# A helical minibinder on ATP synthase subunit delta

The surface covered by this binder is a largely nonpolar patch on ATP synthase subunit delta from Acidobacteriota. Helices form most of it, with charged side chains along the margins and a loop at one end.

Target sequence: MSKFRAAPYIKALFEVAGNGGAADAMTDSLDRVAQALQEVPEFQRIMVSPLVLPEVKTRILDQVLDTLEITGPVRRFVFVVQSHYRLEHMDDIAAGFHSMVDRSLGRVHARVEVASALDQSAQHALVDALEKVLATVVVADFVETPELLGGFRVQVGSKLFDGSLAGQLNQLGRGAL

Starting binder, 73 residues: NDSHTPGGRRMLRRMLRGFRALRRELKRMIRAVVARLEKDPNDTKDRILYIALKLHHENAIQMIREIEAELAQ

A model of the two together, with the target as the first chain:
Amino acid sequence: MSKFRAAPYIKALFEVAGNGGAADAMTDSLDRVAQALQEVPEFQRIMVSPLVLPEVKTRILDQVLDTLEITGPVRRFVFVVQSHYRLEHMDDIAAGFHSMVDRSLGRVHARVEVASALDQSAQHALVDALEKVLATVVVADFVETPELLGGFRVQVGSKLFDGSLAGQLNQLGRGAL
Amino acid sequence: NDSHTPGGRRMLRRMLRGFRALRRELKRMIRAVVARLEKDPNDTKDRILYIALKLHHENAIQMIREIEAELAQ
Repeated sequence: MSKFRAAPYIKALFEVAGNGGAADAMTDSLDRVAQALQEVPEFQRIMVSPLVLPEVKTRILDQVLDTLEITGPVRRFVFVVQSHYRLEHMDDIAAGFHSMVDRSLGRVHARVEVASALDQSAQHALVDALEKVLATVVVADFVETPELLGGFRVQVGSKLFDGSLAGQLNQLGRGAL
Repeated sequence: NDSHTPGGRRMLRRMLRGFRALRRELKRMIRAVVARLEKDPNDTKDRILYIALKLHHENAIQMIREIEAELAQ
């Protein structure tokens, strides 16, 4: 069994874009295709079935991409992925493409869980603090998570910055200091 | 393999039963999605589902015809 490698597809699409800004503009279209495959399981099932002729798959994909209003380089890219029979991996391709775009633009995405909603001023202050600590541009997604009891928790890639009351109580209970 | 051998003809008959079952299932699913689209014509998920089911159903019909023609020889 050969292991799927998303990197060649991700690199190819980025090269077609030519720069991080142009690549960033492609992310919405790429996400819509990946979401359609996830949210309509019968569509994905049909596209991977060996019982469906390749030309029928092409017709299905053409009409679905019209419905999703996918045009230009992303449209051509999706057909390349289909021609390699790899549409089932579109979520991995989209996730990796987002990561490559972020690296190219010198930014990171942060998932910011907060115990209670922050106003815009507090959000900006938290982002500014994160940017200073990380020395990079931060794009933050704020999610209200009452289970934290207070404070916040920030995930950036594999790093976790846990400033929540729940996290501090858990550390004290765990080991003492 | 050769479609005119006894093994080849048995395989074609199994494929024919499979595609006929698939055609029936697809028709049921198409009726269900059409009913939903009559109530919400702009539901993107159901539009995508309809496209996929409709063209898959057309493929099954064509495969049935081709297999029936081969078995008639």

The binder's second helix lies across target Val40, Phe43, Ile46, Ile60 and Val64 and reaches the target loop running from Leu51 to Leu53. All structures and effects on binding described here are computed, and none has been tested by experiment. Each design carries mutations in the binder and is compared with its parent, the best design up to that point.

## 1. R47L and I48L

The R47L/I48L variant is predicted to bind far more weakly than the parent. Binder Ile48 nestles among target Val40, Phe43, Val64 and Leu68, while binder Arg47 rests against target Thr67. The variant cannot be placed reliably on the target. Leucine may fit that cluster less well than the β-branched isoleucine, but either mutation could be responsible, and neither is kept.

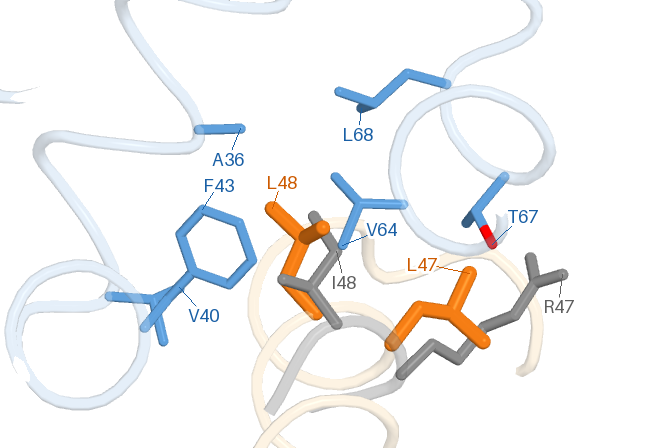
R47L and I48L near target Val40, Phe43, Val64, Thr67 and Leu68, with old side chains gray, new ones orange and target residues blue. Dashes in these pictures mark polar contacts in a single prediction; the discussion ignores those that don't recur across predictions.

## 2. A52E

When A52E is applied, binding is expected to weaken sharply. The methyl group of binder Ala52 meets target Phe43, and with glutamate there no dependable complex emerges. The likely cost is stripping water from a carboxylate beside an aromatic ring and the target's acidic Glu42. The parent stands.

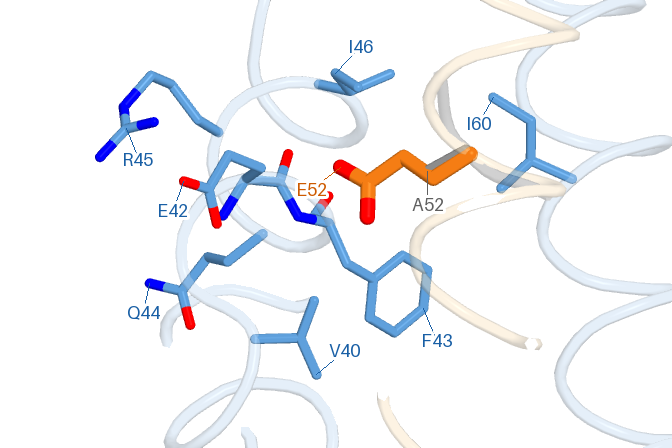
A52E, laid onto the parent's pose, near target Glu42, Phe43 and Ile46.

## 3. A52L

Against the parent, the A52L variant wins on predicted affinity. Where alanine touches only target Phe43, leucine also reaches Glu42, Ile46 and Ile60, plausibly burying more nonpolar surface. Binder Ile48 gives up target Phe43, and binder Ile51 gives up target Ile60. At the loop, binder Phe19 gains target Leu51, while binder Asn59 adds contact with target Val52 and a hydrogen bond to the target's Leu53 backbone. This design becomes the parent.

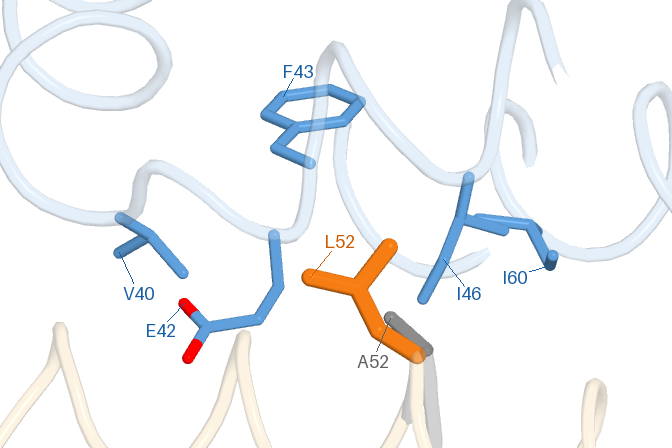
A52L among target Glu42, Phe43, Ile46 and Ile60.

## 4. N59I

Modeling suggests that N59I greatly loosens binding relative to the parent. Binder Asn59 hydrogen-bonds to the backbone of target Leu51 and Leu53 and lies against target Val52 and Val56. An isoleucine side chain cannot form such bonds, which may be why the variant finds no convincing position. Asparagine stays.

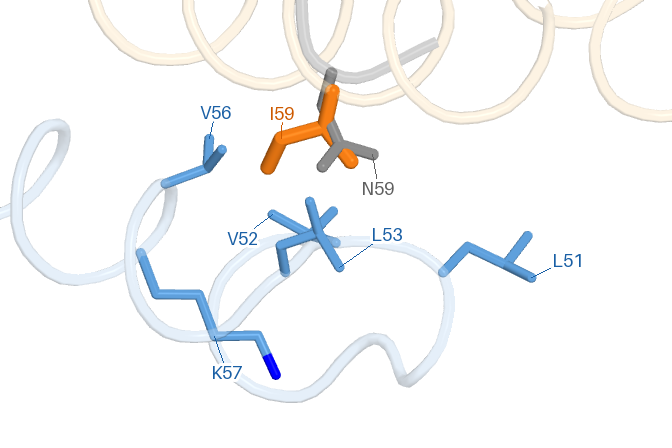
N59I, superimposed on the parent's pose, beside target Leu51, Val52, Leu53 and Val56.

## 5. R47N and L49I

The R47N/L49I variant is predicted to show weaker binding than the parent. Binder Asn47 only grazes target Thr67, on which the longer arginine rests. Binder Leu49 covers target Val40 and Glu42, whereas isoleucine merely brushes Val40. Thinner packing at either site could explain the decline, and both mutations are dropped.

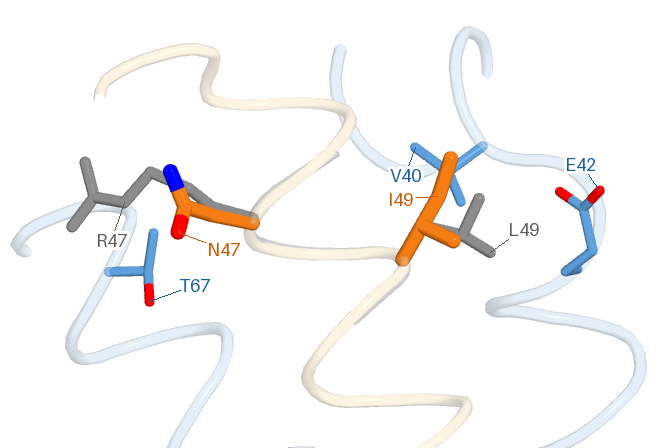
R47N and L49I with target Val40, Glu42 and Thr67.

## 6. H56Y

When H56Y is applied, predicted binding strengthens. Histidine and tyrosine both lie against target Ile46 and Val52, so no new partner accounts for the gain. The larger ring may simply cover these aliphatic side chains better. H56Y joins A52L in the parent.

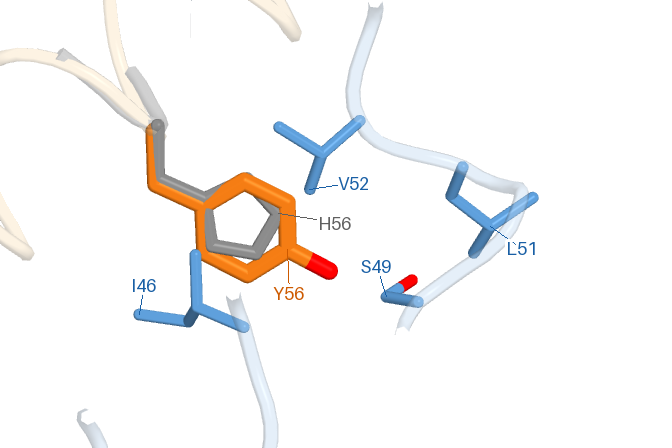
H56Y beside target Ile46, Ser49, Leu51 and Val52.

## 7. K45D

Against the parent, the K45D variant loses on computed affinity. Like lysine, binder Asp45 touches target Val40, but it brings a negative charge close to target Glu39. Repulsion between the carboxylates is the probable cause, and lysine is retained.

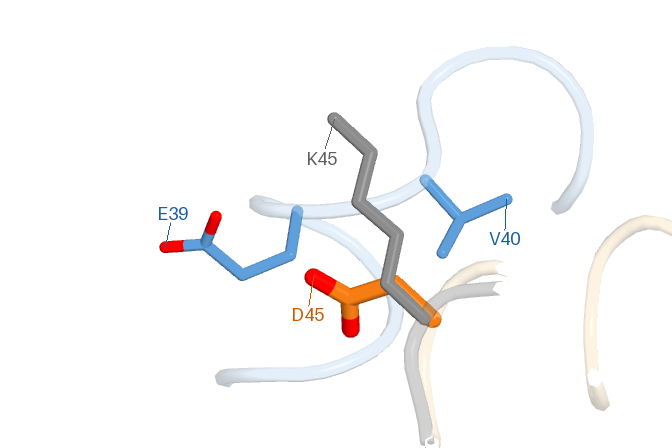
K45D next to target Glu39 and Val40.

## 8. L55I and M63Y

The modeled complex suggests that L55I with M63Y loosens binding considerably. Binder Ile55 keeps leucine's partners, target Arg59 and Ile60, but binder Tyr63 fails to maintain methionine's contact with target Leu53. Binder Phe19, Leu49 and Tyr56 also part from target Leu51, Val40 and Val52, respectively, although binder Ile48 regains target Phe43. The losses point mainly to a disturbed loop end, without isolating either mutation. Both are discarded.

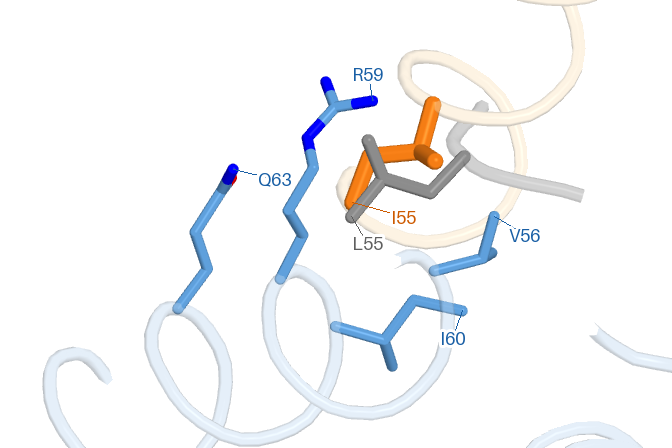
L55I among target Val56, Arg59, Ile60 and Gln63.

## 9. R47P and L52F

The R47P/L52F variant is expected to bind much more weakly than the parent. In the current parent, binder Arg47 meets target Thr67, and binder Leu52 meets target Glu42, Phe43 and Ile46; the variant has no well-defined placement. Proline may distort the helix, and phenylalanine may be too bulky for the space. These effects cannot be separated, and the parent is unchanged.

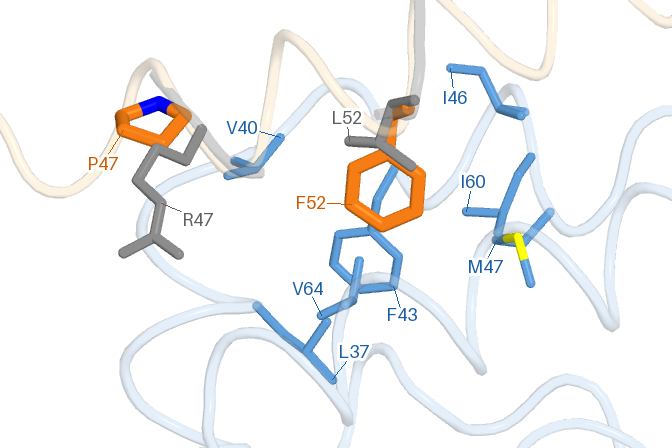
R47P and L52F with target Val40, Phe43, Ile46, Ile60 and Val64.

## 10. N59V

When N59V is applied, modeled binding weakens severely. Valine is close to asparagine in size but lacks the amide that bonds to the backbone of target Leu51 and Leu53. As with isoleucine, the binder's position becomes uncertain, suggesting that this loop needs a polar partner despite its hydrophobic side chains. The mutation is not kept.

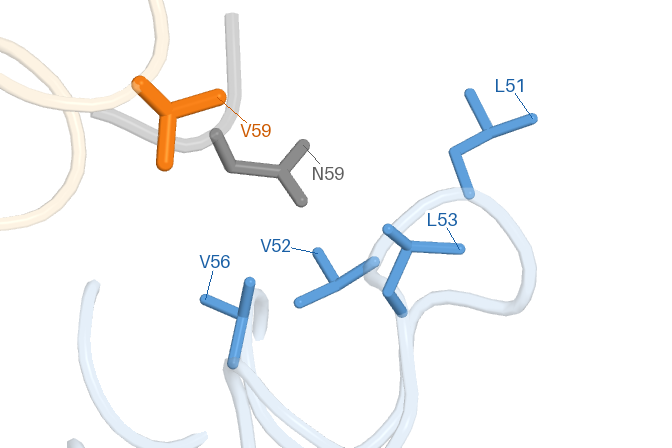
N59V near target Leu51, Val52, Leu53 and Val56.

## 11. L52A

Against the parent, the L52A variant roughly ties on predicted affinity. Alanine keeps target Phe43 and relinquishes Glu42 and Ile46. In apparent compensation, binder Ile48 recovers target Phe43 and binder Ile51 recovers target Ile60. Leucine's earlier advantage thus seems to fade once binder Tyr56 is present. With no clear gain, the parent keeps Leu52.

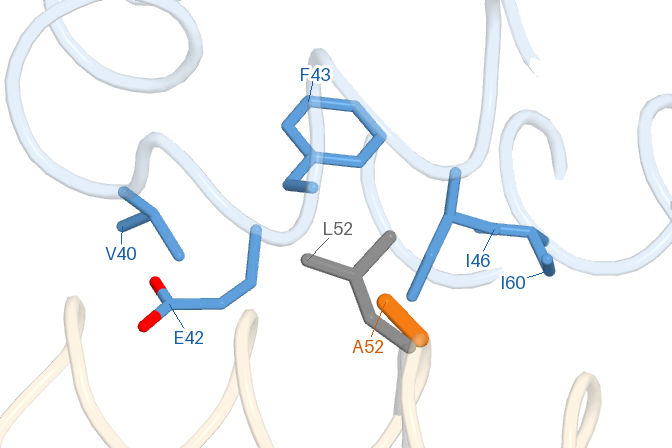
L52A facing target Glu42, Phe43, Ile46 and Ile60.

## 12. L52A and N59Q

The modeled complex suggests that L52A with N59Q tightens binding relative to the parent. Binder Gln59 preserves the hydrogen bonds to the backbone of target Leu51 and Leu53, still touches target Val52 and Val56, and now also leans on that Leu53. Binder Ala52 again meets only target Phe43, with binder Ile48 and Ile51 recovering their contacts as before. Binder Met29 gains target Glu42, while binder Phe19 leaves target Leu51.

Because L52A alone is about neutral, the gain can reasonably be assigned to glutamine, whose extra methylene may improve packing while preserving the amide. Both mutations pass into the parent.

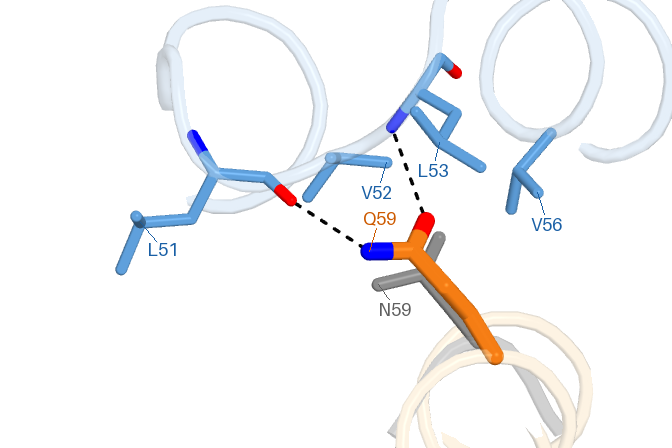
N59Q beside target Leu51, Val52, Leu53 and Val56.

## 13. K45V and Y56E

The K45V/Y56E variant is predicted to show far weaker binding than the parent. Binder Lys45 lies along target Glu39 and Val40, and binder Tyr56 covers target Ile46 and Val52. Their replacement yields no trustworthy arrangement. Removing a positive charge near an acid and placing a carboxylate on nonpolar surface could each contribute. Neither mutation is carried forward.

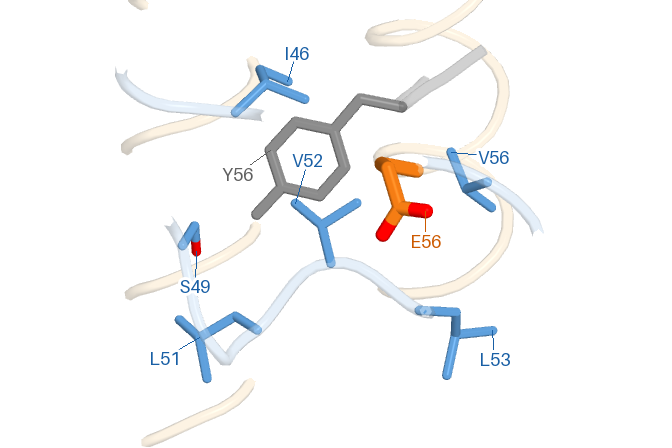
Y56E near target Ile46, Ser49, Leu51 and Val52.

## 14. L49A and Y50H

When L49A and Y50H are applied, predicted binding persists essentially unchanged. Binder Ala49 loses target Val40 but keeps Glu42, and binder position 50 makes no lasting target contact as either tyrosine or histidine. Binder Lys45 forms a salt bridge with target Glu39, and the binder's own Leu53 replaces its Met29 against target Glu42. These exchanges may cancel out, and the parent stands.

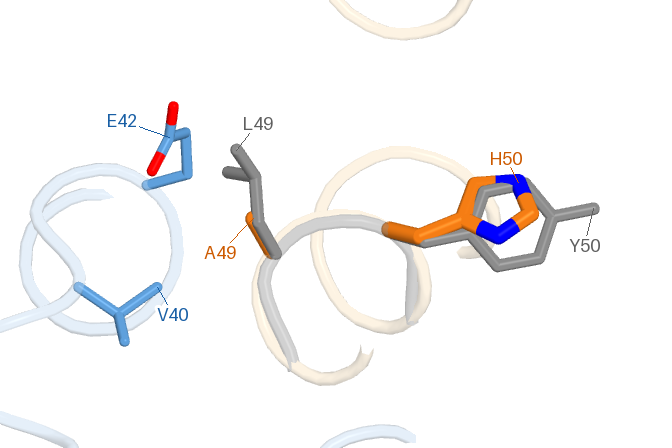
L49A and Y50H with target Val40 and Glu42.

## 15. V34I and Y56F

Against the parent, the V34I/Y56F variant comes out about even on computed affinity. Binder position 34, in the first helix, makes no steady contact before or after. Binder Phe56 retains target Ile46 and Val52 and adds Leu51, while binder Met29 loses target Glu42. The tyrosine hydroxyl therefore appears dispensable, though the parent remains as it is.

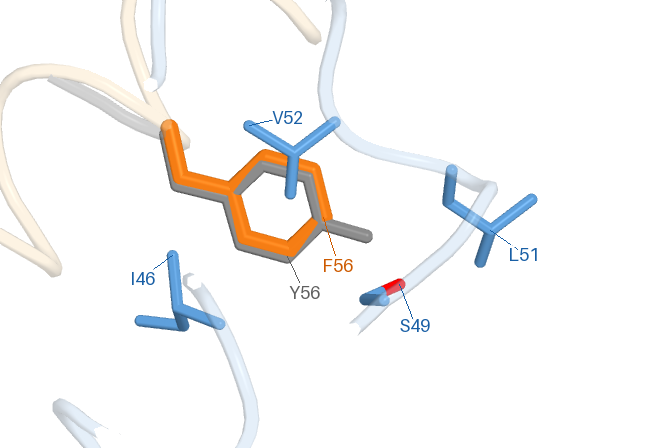
Y56F beside target Ile46, Ser49, Leu51 and Val52.

## 16. I48M and A52Q

Modeling suggests that I48M with A52Q loosens binding drastically. Binder Ile48 and Ala52 both touch target Phe43 in the parent, with Ile48 also reaching target Val40, Val64 and Leu68. The variant settles into no reliable complex. Methionine's flexibility or glutamine's polar amide may suit this nonpolar center poorly, and both are set aside.

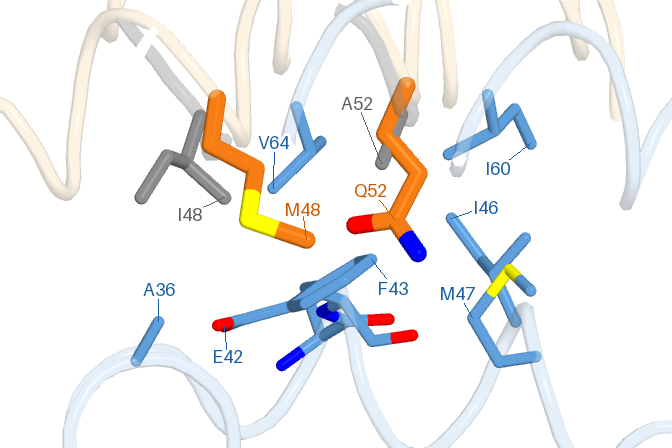
I48M and A52Q, laid onto the parent's pose, near target Phe43, Ile46, Ile60 and Val64.

## 17. Y56F and Q59I

The Y56F/Q59I variant is expected to bind far more weakly than the parent. Binder Ile59 loses glutamine's hydrogen bonds and all steady contact with the target. The helix appears to shift: binder Phe56 keeps target Ile46 but trades Val52 for Glu42, binder Ala52 moves from target Phe43 to Glu42, and binder Leu55 picks up target Ile46 and Val56. Since Y56F is tolerated alongside V34I, Q59I is the likelier cause. Neither is kept.

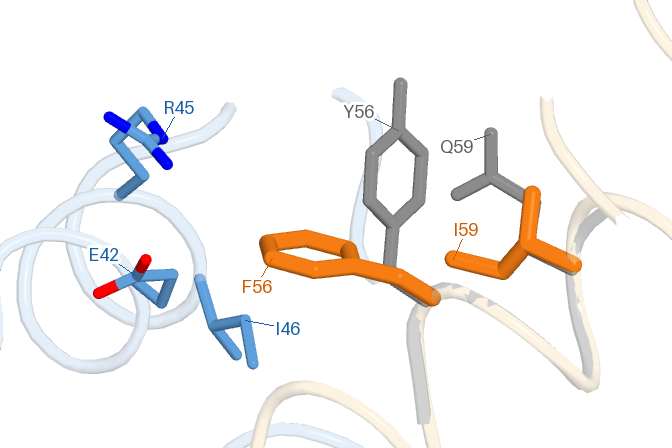
Y56F and Q59I, with the parent laid onto the new pose, near target Glu42, Arg45 and Ile46.

## The resulting binder

The best design overall is design 12, which has a confidently modeled interface and is predicted to bind far better than the starting binder. With position 52 back at alanine, it differs from the start only by H56Y and N59Q.

Final sequence: NDSHTPGGRRMLRRMLRGFRALRRELKRMIRAVVARLEKDPNDTKDRILYIALKLYHEQAIQMIREIEAELAQ

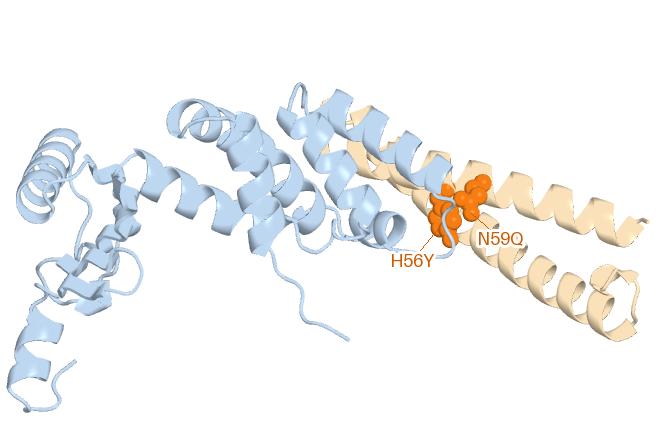
The final complex, with the target pale blue, the binder pale orange and the side chains changed by H56Y and N59Q as orange spheres.

## What the target asks of a binder

The predictions favor a helix with a nonpolar face and a polar anchor at the target loop. Binder Ile48, Ile51 and Leu55 carry that face across target Val40, Phe43, Ile60, Val64 and Leu68. Binder position 52 accepts alanine or leucine against target Phe43, and position 56 does best with tyrosine, or apparently phenylalanine, over target Ile46 and Val52. The anchor is an amide at binder position 59, preferably glutamine, bonded to the backbone of target Leu51 and Leu53.

At the margins, the favored binder keeps Lys45 near target Glu39, Arg47 on target Thr67, and Glu58 in a salt bridge with target Arg59, although that bridge is never probed by mutation. Binder position 49 appears to tolerate alanine as well as leucine.

The predictions argue most clearly against acidic residues at binder positions 45 and 52, and against valine or isoleucine at 59. Replacing binder Ile48, or placing proline at 47, phenylalanine or glutamine at 52, glutamate at 56 or tyrosine at 63, also looks risky, although that evidence comes only from paired mutations.